# A nanobody against a PemK/MazF family toxin

A leucine on a helical stretch of the target sits against the starting nanobody's framework and CDR2 loop, a greasy spot in a site rich in charged side chains. The target is a type II toxin-antitoxin system PemK/MazF family toxin from an unclassified Cenarchaeum, possibly a single domain of it.

Target sequence: MLPFPFYDLQRRKARPAIIMSNDKYNERSEDVVAVPLTSNLWPSEYSMPVTSLDMEYGELVMDSNVRIDKVFSVEKRIISRRIGRVDKKTHTAIRKLLFAFTK

Starting nanobody: QVQLQESGGGLVQAGGSLRLSCAASGSISDDNRMGWYRQAPGKQRELVAHSWDDGKTRYADSVKGRFTISRDNAKNTVYLQMNSLKPEDTAVYYCNAVIISAGRGAAEYWGQGTQVTVSS

Here is the predicted structure of the unmutated complex.
Amino acid sequence: MLPFPFYDLQRRKARPAIIMSNDKYNERSEDVVAVPLTSNLWPSEYSMPVTSLDMEYGELVMDSNVRIDKVFSVEKRIISRRIGRVDKKTHTAIRKLLFAFTK
Amino acid sequence: QVQLQESGGGLVQAGGSLRLSCAASGSISDDNRMGWYRQAPGKQRELVAHSWDDGKTRYADSVKGRFTISRDNAKNTVYLQMNSLKPEDTAVYYCNAVIISAGRGAAEYWGQGTQVTVSS
């Protein structure tokens, strides 16, 4: 099956991300390290689907892909709000994919 | 490769029950999450329920208390017991599997779907 071309020329909202850096780093740094969520649901070996059902608490507005291959550092001061927390199983899956990505 | 085959759909009156099955072909030895999405005509596909291979389950609010997801890991099969069905449960139900490997990364698979129609 051929993929449909999909693109988003403009983004006007803050983009959600899952913080992956540990508490010791986060406490001592002006930055955190995170993986972004995108509404582009095209499958990839370094992405996985995440929905509100994967949250321990809090809520996702829409079904998303976590892009492990887009891991990034971001200043804590520009984080607009905390949406919630992904559950432990989902967090462990993302960590496993980070390991796979960096091997 | 993994193929997912749904079964158990059909026509049922409101208040009735159906049990959906989804069998995965091939070998699944890695961490995996299997579950069900549904899509009604003119609506976006929505997650109904999922189950990780360790038994952790989650349900959409619209089905809590009425639907039960279960799995038989020896058969790589996930089930959706659907009780107290309502006309708004009418949709094509799709099986989904996400397999997570430290060696190979992630793989996502979809079934072809099975129609569930709840008449009033």

All structures and outcomes here are computed, and none has been confirmed by experiment. Numbering runs sequentially along each chain, without an antibody scheme. Mutations are always in the binder, and each candidate is compared with the parent sequence, the best design so far.

## The target's strand and nearby charges

The first candidate is Asp31Gln/Lys56Phe/Val98Tyr. Asp31 forms a salt bridge with target Lys96, Lys56 rests on target Asp87, and Val98 lies against target Pro49. It ranks lower, so the parent stays. Gln31 hydrogen-bonds to target Lys96, Phe56 meets target Lys89, and Tyr98 reaches the backbone of target Ser47. These gains may not repay the missing charge pair and lost contacts with target Pro49, Thr51 and Leu53.

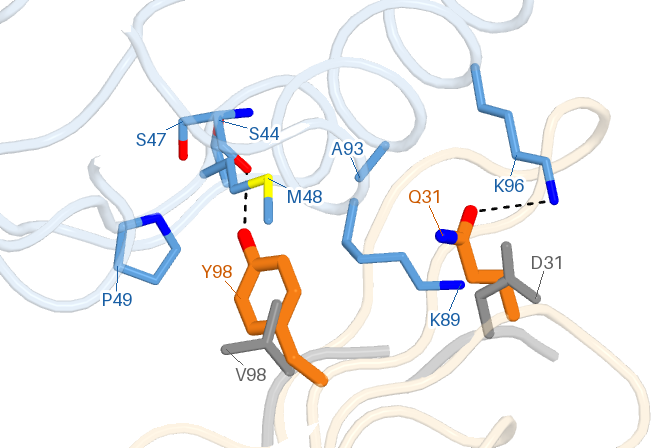
Asp31Gln and Val98Tyr near target Ser47, Pro49 and Lys96, with old side chains gray, new ones orange and target residues blue. Only one of the repeated predictions is pictured each time, with dashes for its possible hydrogen bonds; only those that persist from model to model count as bonds in the text.

Next comes Arg33Lys/Arg104Tyr/Gly105Glu. Arg33 pairs with target Asp54 and hydrogen-bonds to the backbone of target Pro49. In CDR3, Arg104 grazes target Glu45, and Gly105 skims target Glu45, Tyr46, Leu97 and Ala100. Predicted binding is greatly reduced, with no reliable pose to inspect. Glu105 could crowd this spot and repel target Glu45, though its effect is not isolated.

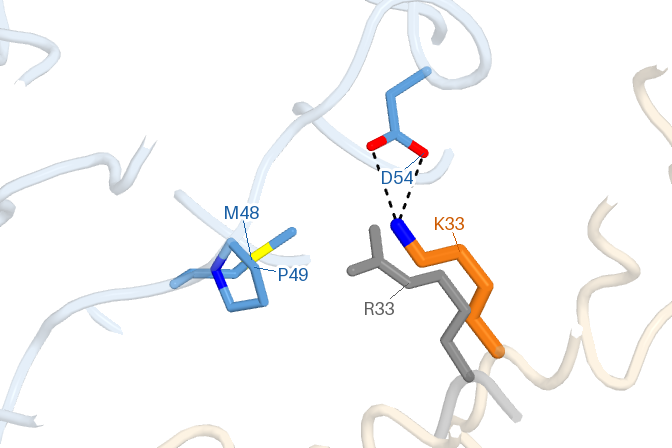
Arg33Lys with target Met48, Pro49 and Asp54.

## CDR3 and the target's C-terminal helix

Gly103Asp/Gly105Asp replaces glycines, the first brushing target Lys103 and the second near target Glu45 and Leu97. The pair is predicted to be strongly deleterious, and the placement becomes uncertain. Glycine takes little room and permits unusual backbone angles, either of which the loop may need at 105.

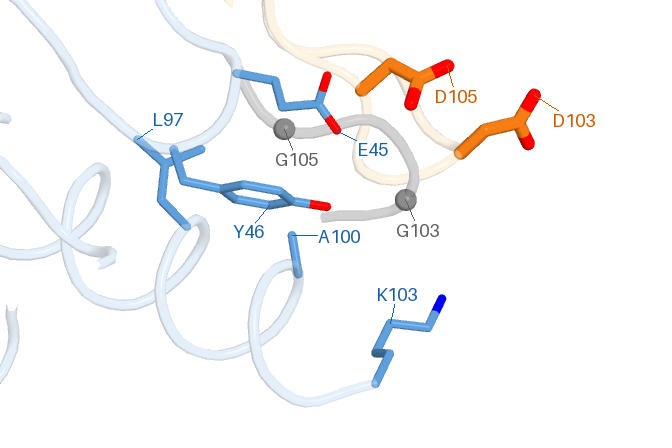
Gly103Asp and Gly105Asp laid onto the parent's pose, near target Glu45, Leu97 and Lys103.

In Asp31Gly/Ala106Phe, Asp31 is the partner of target Lys96, while Ala106 touches target Leu97 and shares a backbone hydrogen bond with target Glu45. This candidate ranks far lower and yields no trustworthy complex. Losing the charge could be responsible, as could forcing a ring into alanine's space.

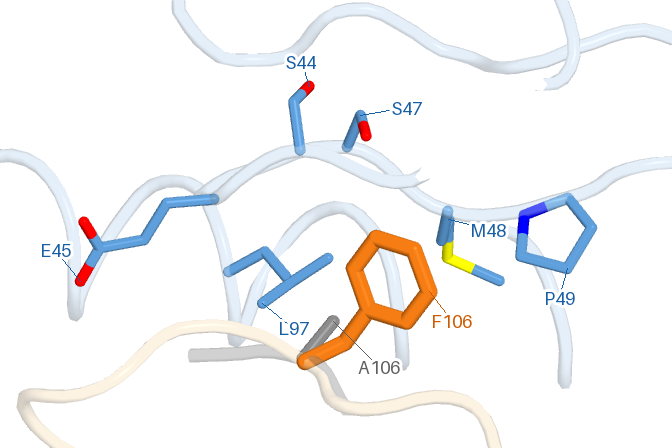
Ala106Phe beside target Glu45, Pro49 and Leu97.

Arg33Lys/Ala102Thr alters the partner of target Asp54 and Pro49, along with an alanine resting on target Lys96 and Phe99. It is predicted to be beneficial and becomes the parent sequence. Lys33 keeps the salt bridge and Thr102 keeps the packing, although hydrogen bonds to target Pro49 and, from binder His50, to target Asp54 disappear. Threonine may cover the helix better, but the contacts do not explain the gain. Since Lys33 is tolerated here, the earlier loss with it probably came from the CDR3 mutations.

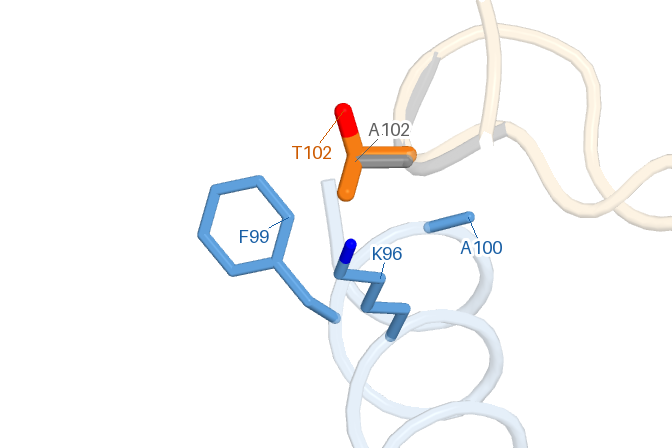
Ala102Thr against target Lys96, Phe99 and Ala100.

## Around target Leu53 and Lys96

His50Met/Asp53Glu/Arg58Leu/Ala106Asn spans the interface. His50 and Arg58 lie against target Leu53, and Arg58 also bonds to its backbone and pairs with target Glu56 and Asp87. Asp53 pairs with target Lys89, and Ala106 nestles against target Glu45 and Leu97. The set is predicted to be very harmful, leaving the pose unresolved. Leucine cannot supply arginine's polar bonds, one of several possible causes.

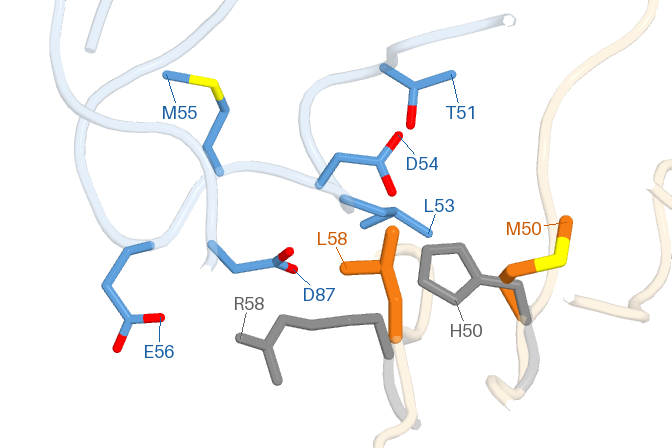
Arg58Leu and His50Met laid onto the parent's pose, near target Leu53, Glu56 and Asp87.

Arg58Asn/Thr102Pro/Arg104Leu/Ala106Glu changes the same arginine by target Leu53, the threonine on target Lys96 and Phe99, and the residues at 104 and 106 near target Glu45. Predicted binding drops sharply, and no dependable pose emerges. Proline could distort CDR3, while Glu106 would bring negative charge toward target Glu45.

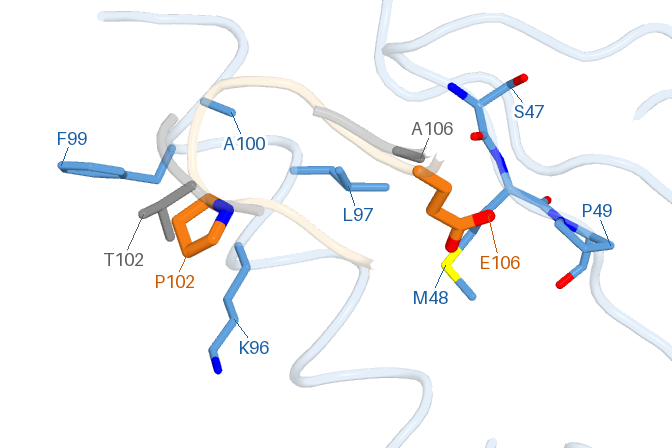
Ala106Glu and Thr102Pro laid onto the parent's pose, near target Pro49, Lys96, Leu97 and Phe99.

In Arg58Gly/Ser101Asn/Arg104Ser, Arg58 has its network around target Leu53, whereas Ser101 only brushes target Leu97 and Ala100, and Arg104 target Glu45. The candidate ranks much lower. Gly58 hardly reaches target Leu53, Asn101 makes no lasting contact, and Ser104 grazes target Glu45 and Tyr46. Binder Thr102 also loses its hold on the helix. Removing Arg58's network is the likeliest cause, though CDR3 may contribute.

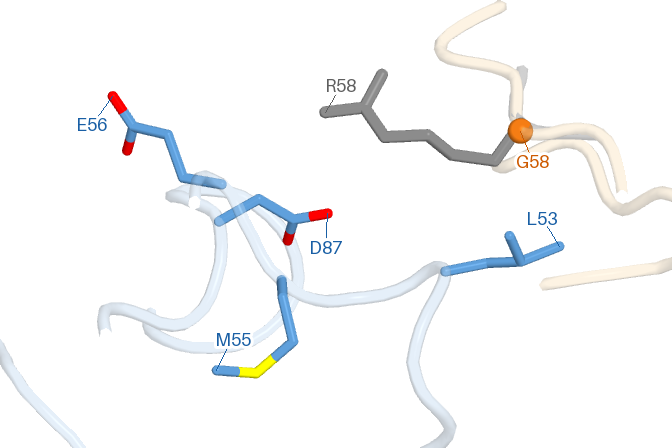
Arg58Gly with target Leu53, Met55, Glu56 and Asp87.

Asp31Lys/Val98Ile/Thr102Lys replaces the valine on target Pro49 and both the aspartate and threonine that touch target Lys96. It is predicted to be highly deleterious, with no convincing arrangement of the chains. The new lysines would face a positively charged patch, so repulsion is plausible.

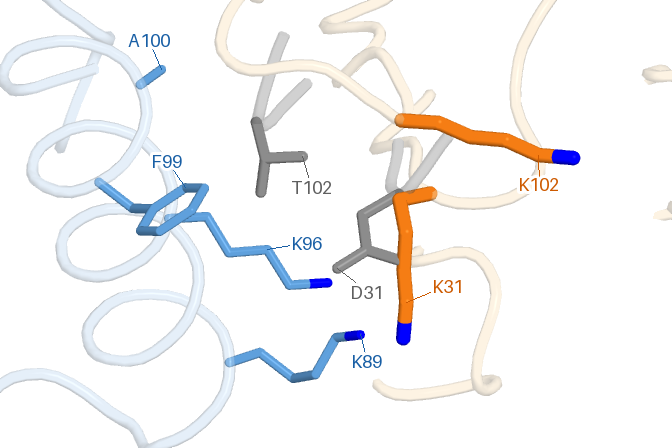
Thr102Lys and Asp31Lys laid onto the parent's pose, near target Lys89, Lys96 and Phe99.

## The target's lysines and Asp54

The next candidate is Asp53Asn/Tyr59Arg/Gly103Glu/Ala107Met. Asp53 pairs with target Lys89, Tyr59 skims target Leu53, Gly103 skims target Lys103, and Ala107 has no stable contact. Predicted binding is improved, and all four mutations are carried forward. Glu103 forms a salt bridge with target Lys103, Asn53 and Arg59 make only glancing contact, and Met107 stays clear. The new bridge may offset the one given up at 53. An acid fitting at 103 also points to Asp105 as the problem in the earlier double mutant.

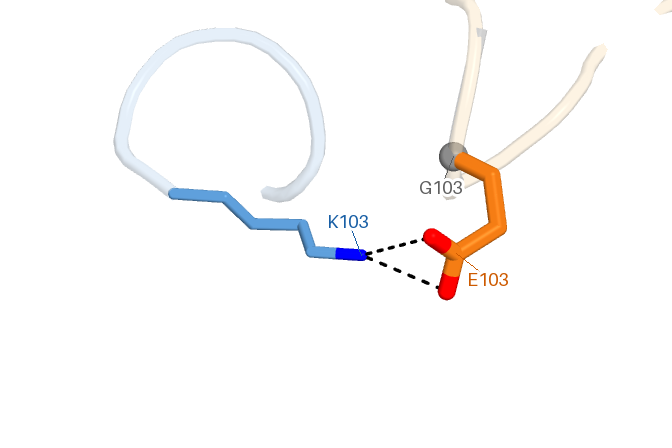
Gly103Glu with target Lys103.

Lys33Leu/Lys56Arg/Thr102Ile/Ala106Gly changes the lysines meeting target Asp54 and Asp87, the threonine on target Lys96 and Phe99, and the alanine on target Glu45 and Leu97. It ranks far below the parent and cannot be placed reliably. Leu33 would leave target Asp54 without its partner, and Gly106 would give up a methyl group's packing.

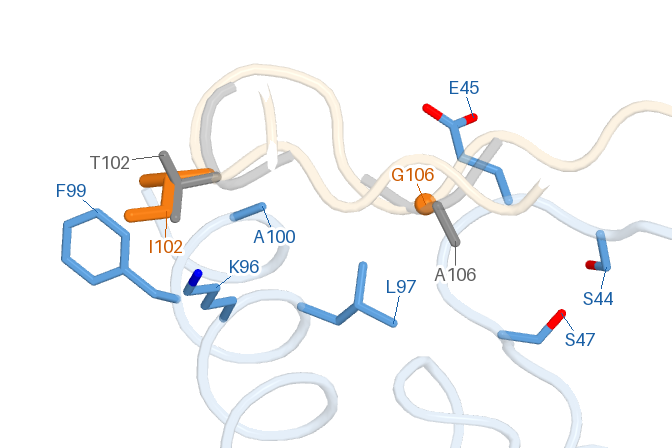
Thr102Ile and Ala106Gly near target Glu45, Lys96, Leu97 and Phe99.

Asp31Phe/Asp54Asn mutates the binder aspartates paired with target Lys96 and Lys89, respectively. The change is predicted to be very harmful, and the pose is in doubt. Asparagine keeps aspartate's shape without its charge, so the loss may be electrostatic, though the bulk of Phe31 could also matter.

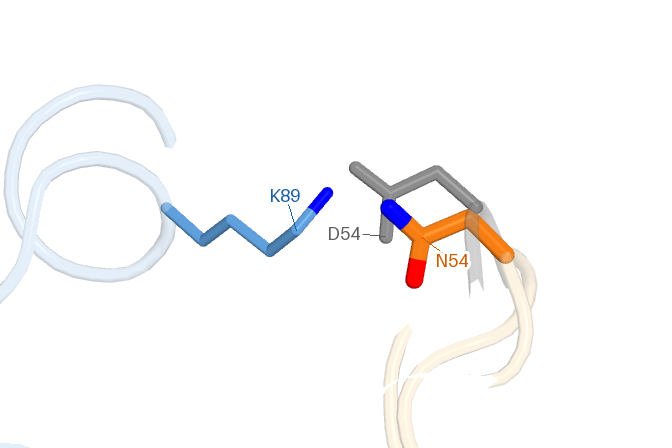
Binder Asp54Asn beside target Lys89.

In Lys33Leu/Arg58Leu/Thr102Asp, Lys33 pairs with target Asp54, Arg58 engages target Asp87 and the backbone of target Leu53 and Met55, and Thr102 contacts target Lys96 and Phe99. Predicted binding falls steeply, with no credible complex. Removing both positive charges from an acidic region probably costs more than any added hydrophobic contact returns.

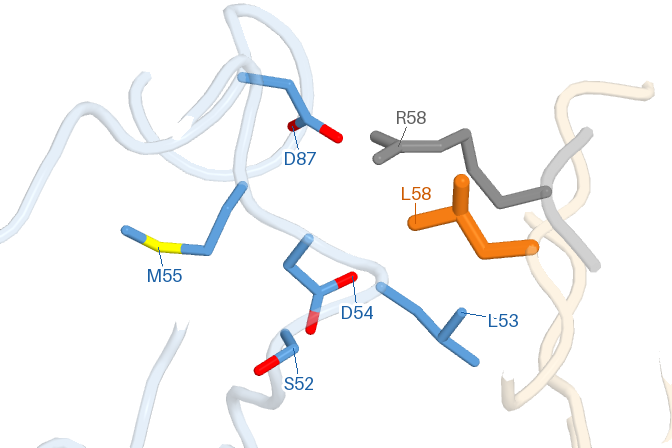
Arg58Leu near target Leu53, Asp54, Met55 and Asp87.

## Target Phe99 and the Glu45 loop

Ser29Phe/Thr102Met/Glu108Gln involves a serine with no steady target contact, the threonine on target Lys96 and Phe99, and a glutamate grazing target Pro43 and Pro49. It is predicted to be helpful and becomes the parent sequence. Each new residue has the same partners as before, or none at 29, so the contacts leave the gain unexplained. Flexible methionine may fit the phenylalanine ring and lysine stem better.

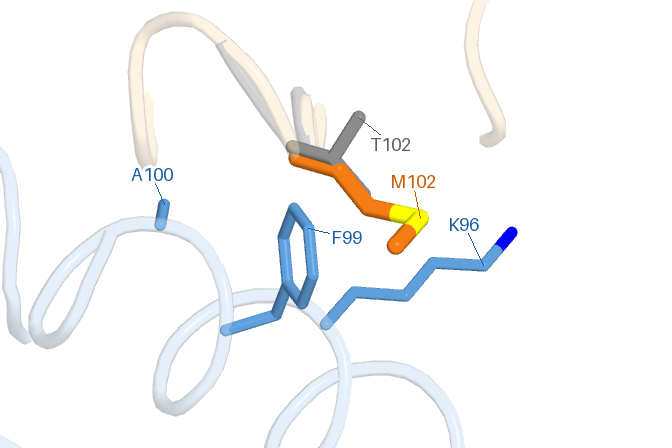
Thr102Met against target Lys96, Phe99 and Ala100.

In Asp31Asn/Gly105Arg, Asp31 now bridges both target Lys89 and Lys96, and Gly105 still lies close to target Glu45, Tyr46, Leu97 and Ala100. This candidate ranks far lower, without a dependable pose. Both positive and negative side chains at 105 have now accompanied large losses, suggesting a limit of space or backbone shape, although neutralizing Asp31 might suffice here.

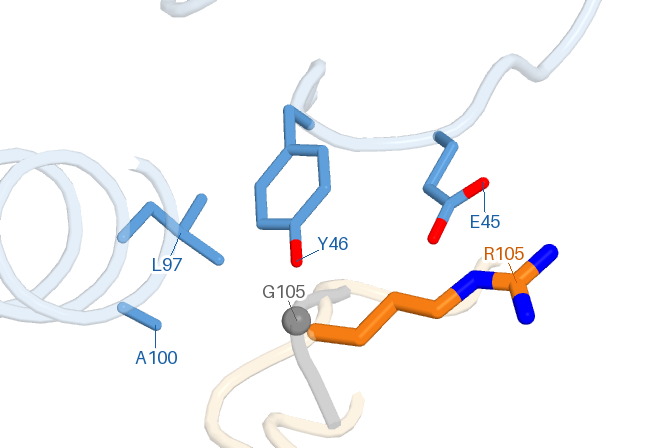
Gly105Arg near target Glu45, Tyr46, Leu97 and Ala100.

Lys33Gln/Trp52Asp/Val98Trp/Ala106Trp replaces Lys33 by target Asp54, Trp52 on target Lys89, Val98 on target Pro49, and Ala106 on target Glu45 and Leu97. It is predicted to be strongly deleterious, and no reliable placement results. The new tryptophans may overfill the space along the target's strand, while a salt bridge and aromatic packing are removed elsewhere.

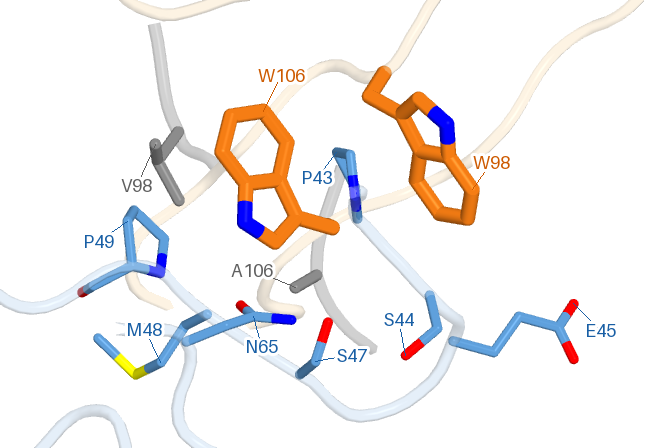
Ala106Trp and Val98Trp near target Glu45, Ser47, Met48 and Pro49.

## What the target asks of a binder

The best design carries Ser29Phe/Arg33Lys/Asp53Asn/Tyr59Arg/Ala102Met/Gly103Glu/Ala107Met/Glu108Gln. It ranks far higher than the start, and its interface is predicted with confidence.

Final nanobody: QVQLQESGGGLVQAGGSLRLSCAASGSIFDDNKMGWYRQAPGKQRELVAHSWNDGKTRRADSVKGRFTISRDNAKNTVYLQMNSLKPEDTAVYYCNAVIISMERGAMQYWGQGTQVTVSS

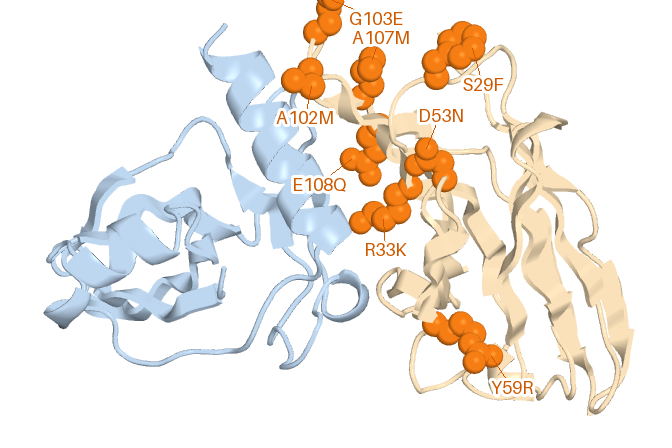
The final complex, with the target pale blue, the binder pale orange and side chains that differ from the start as orange spheres.

The predictions favor matched charges: binder Asp31 and Asp54 facing target Lys89 and Lys96, and a positive residue at 33 facing target Asp54. Binder Arg58 supplies hydrogen bonds to the backbone of target Leu53 and Met55. Glutamate at 103 is compatible, though its salt bridge is not among the final model's contacts.

Packing carries the rest. Binder Leu47 and His50 cover target Leu53, Trp52 rests on target Lys89, and Val98 meets target Pro49. Binder Ile100 lies on target Ala93, Lys96 and Leu97, while an uncharged residue at 102, here methionine, covers target Lys96 and Phe99.

Because mutations always came in groups, individual preferences remain inferences. The predictions favor keeping Gly105 and Ala106, and avoiding bulky rings at 98, positive charge near target Lys96, and loss of the charges at binder positions 31, 33, 54 and 58.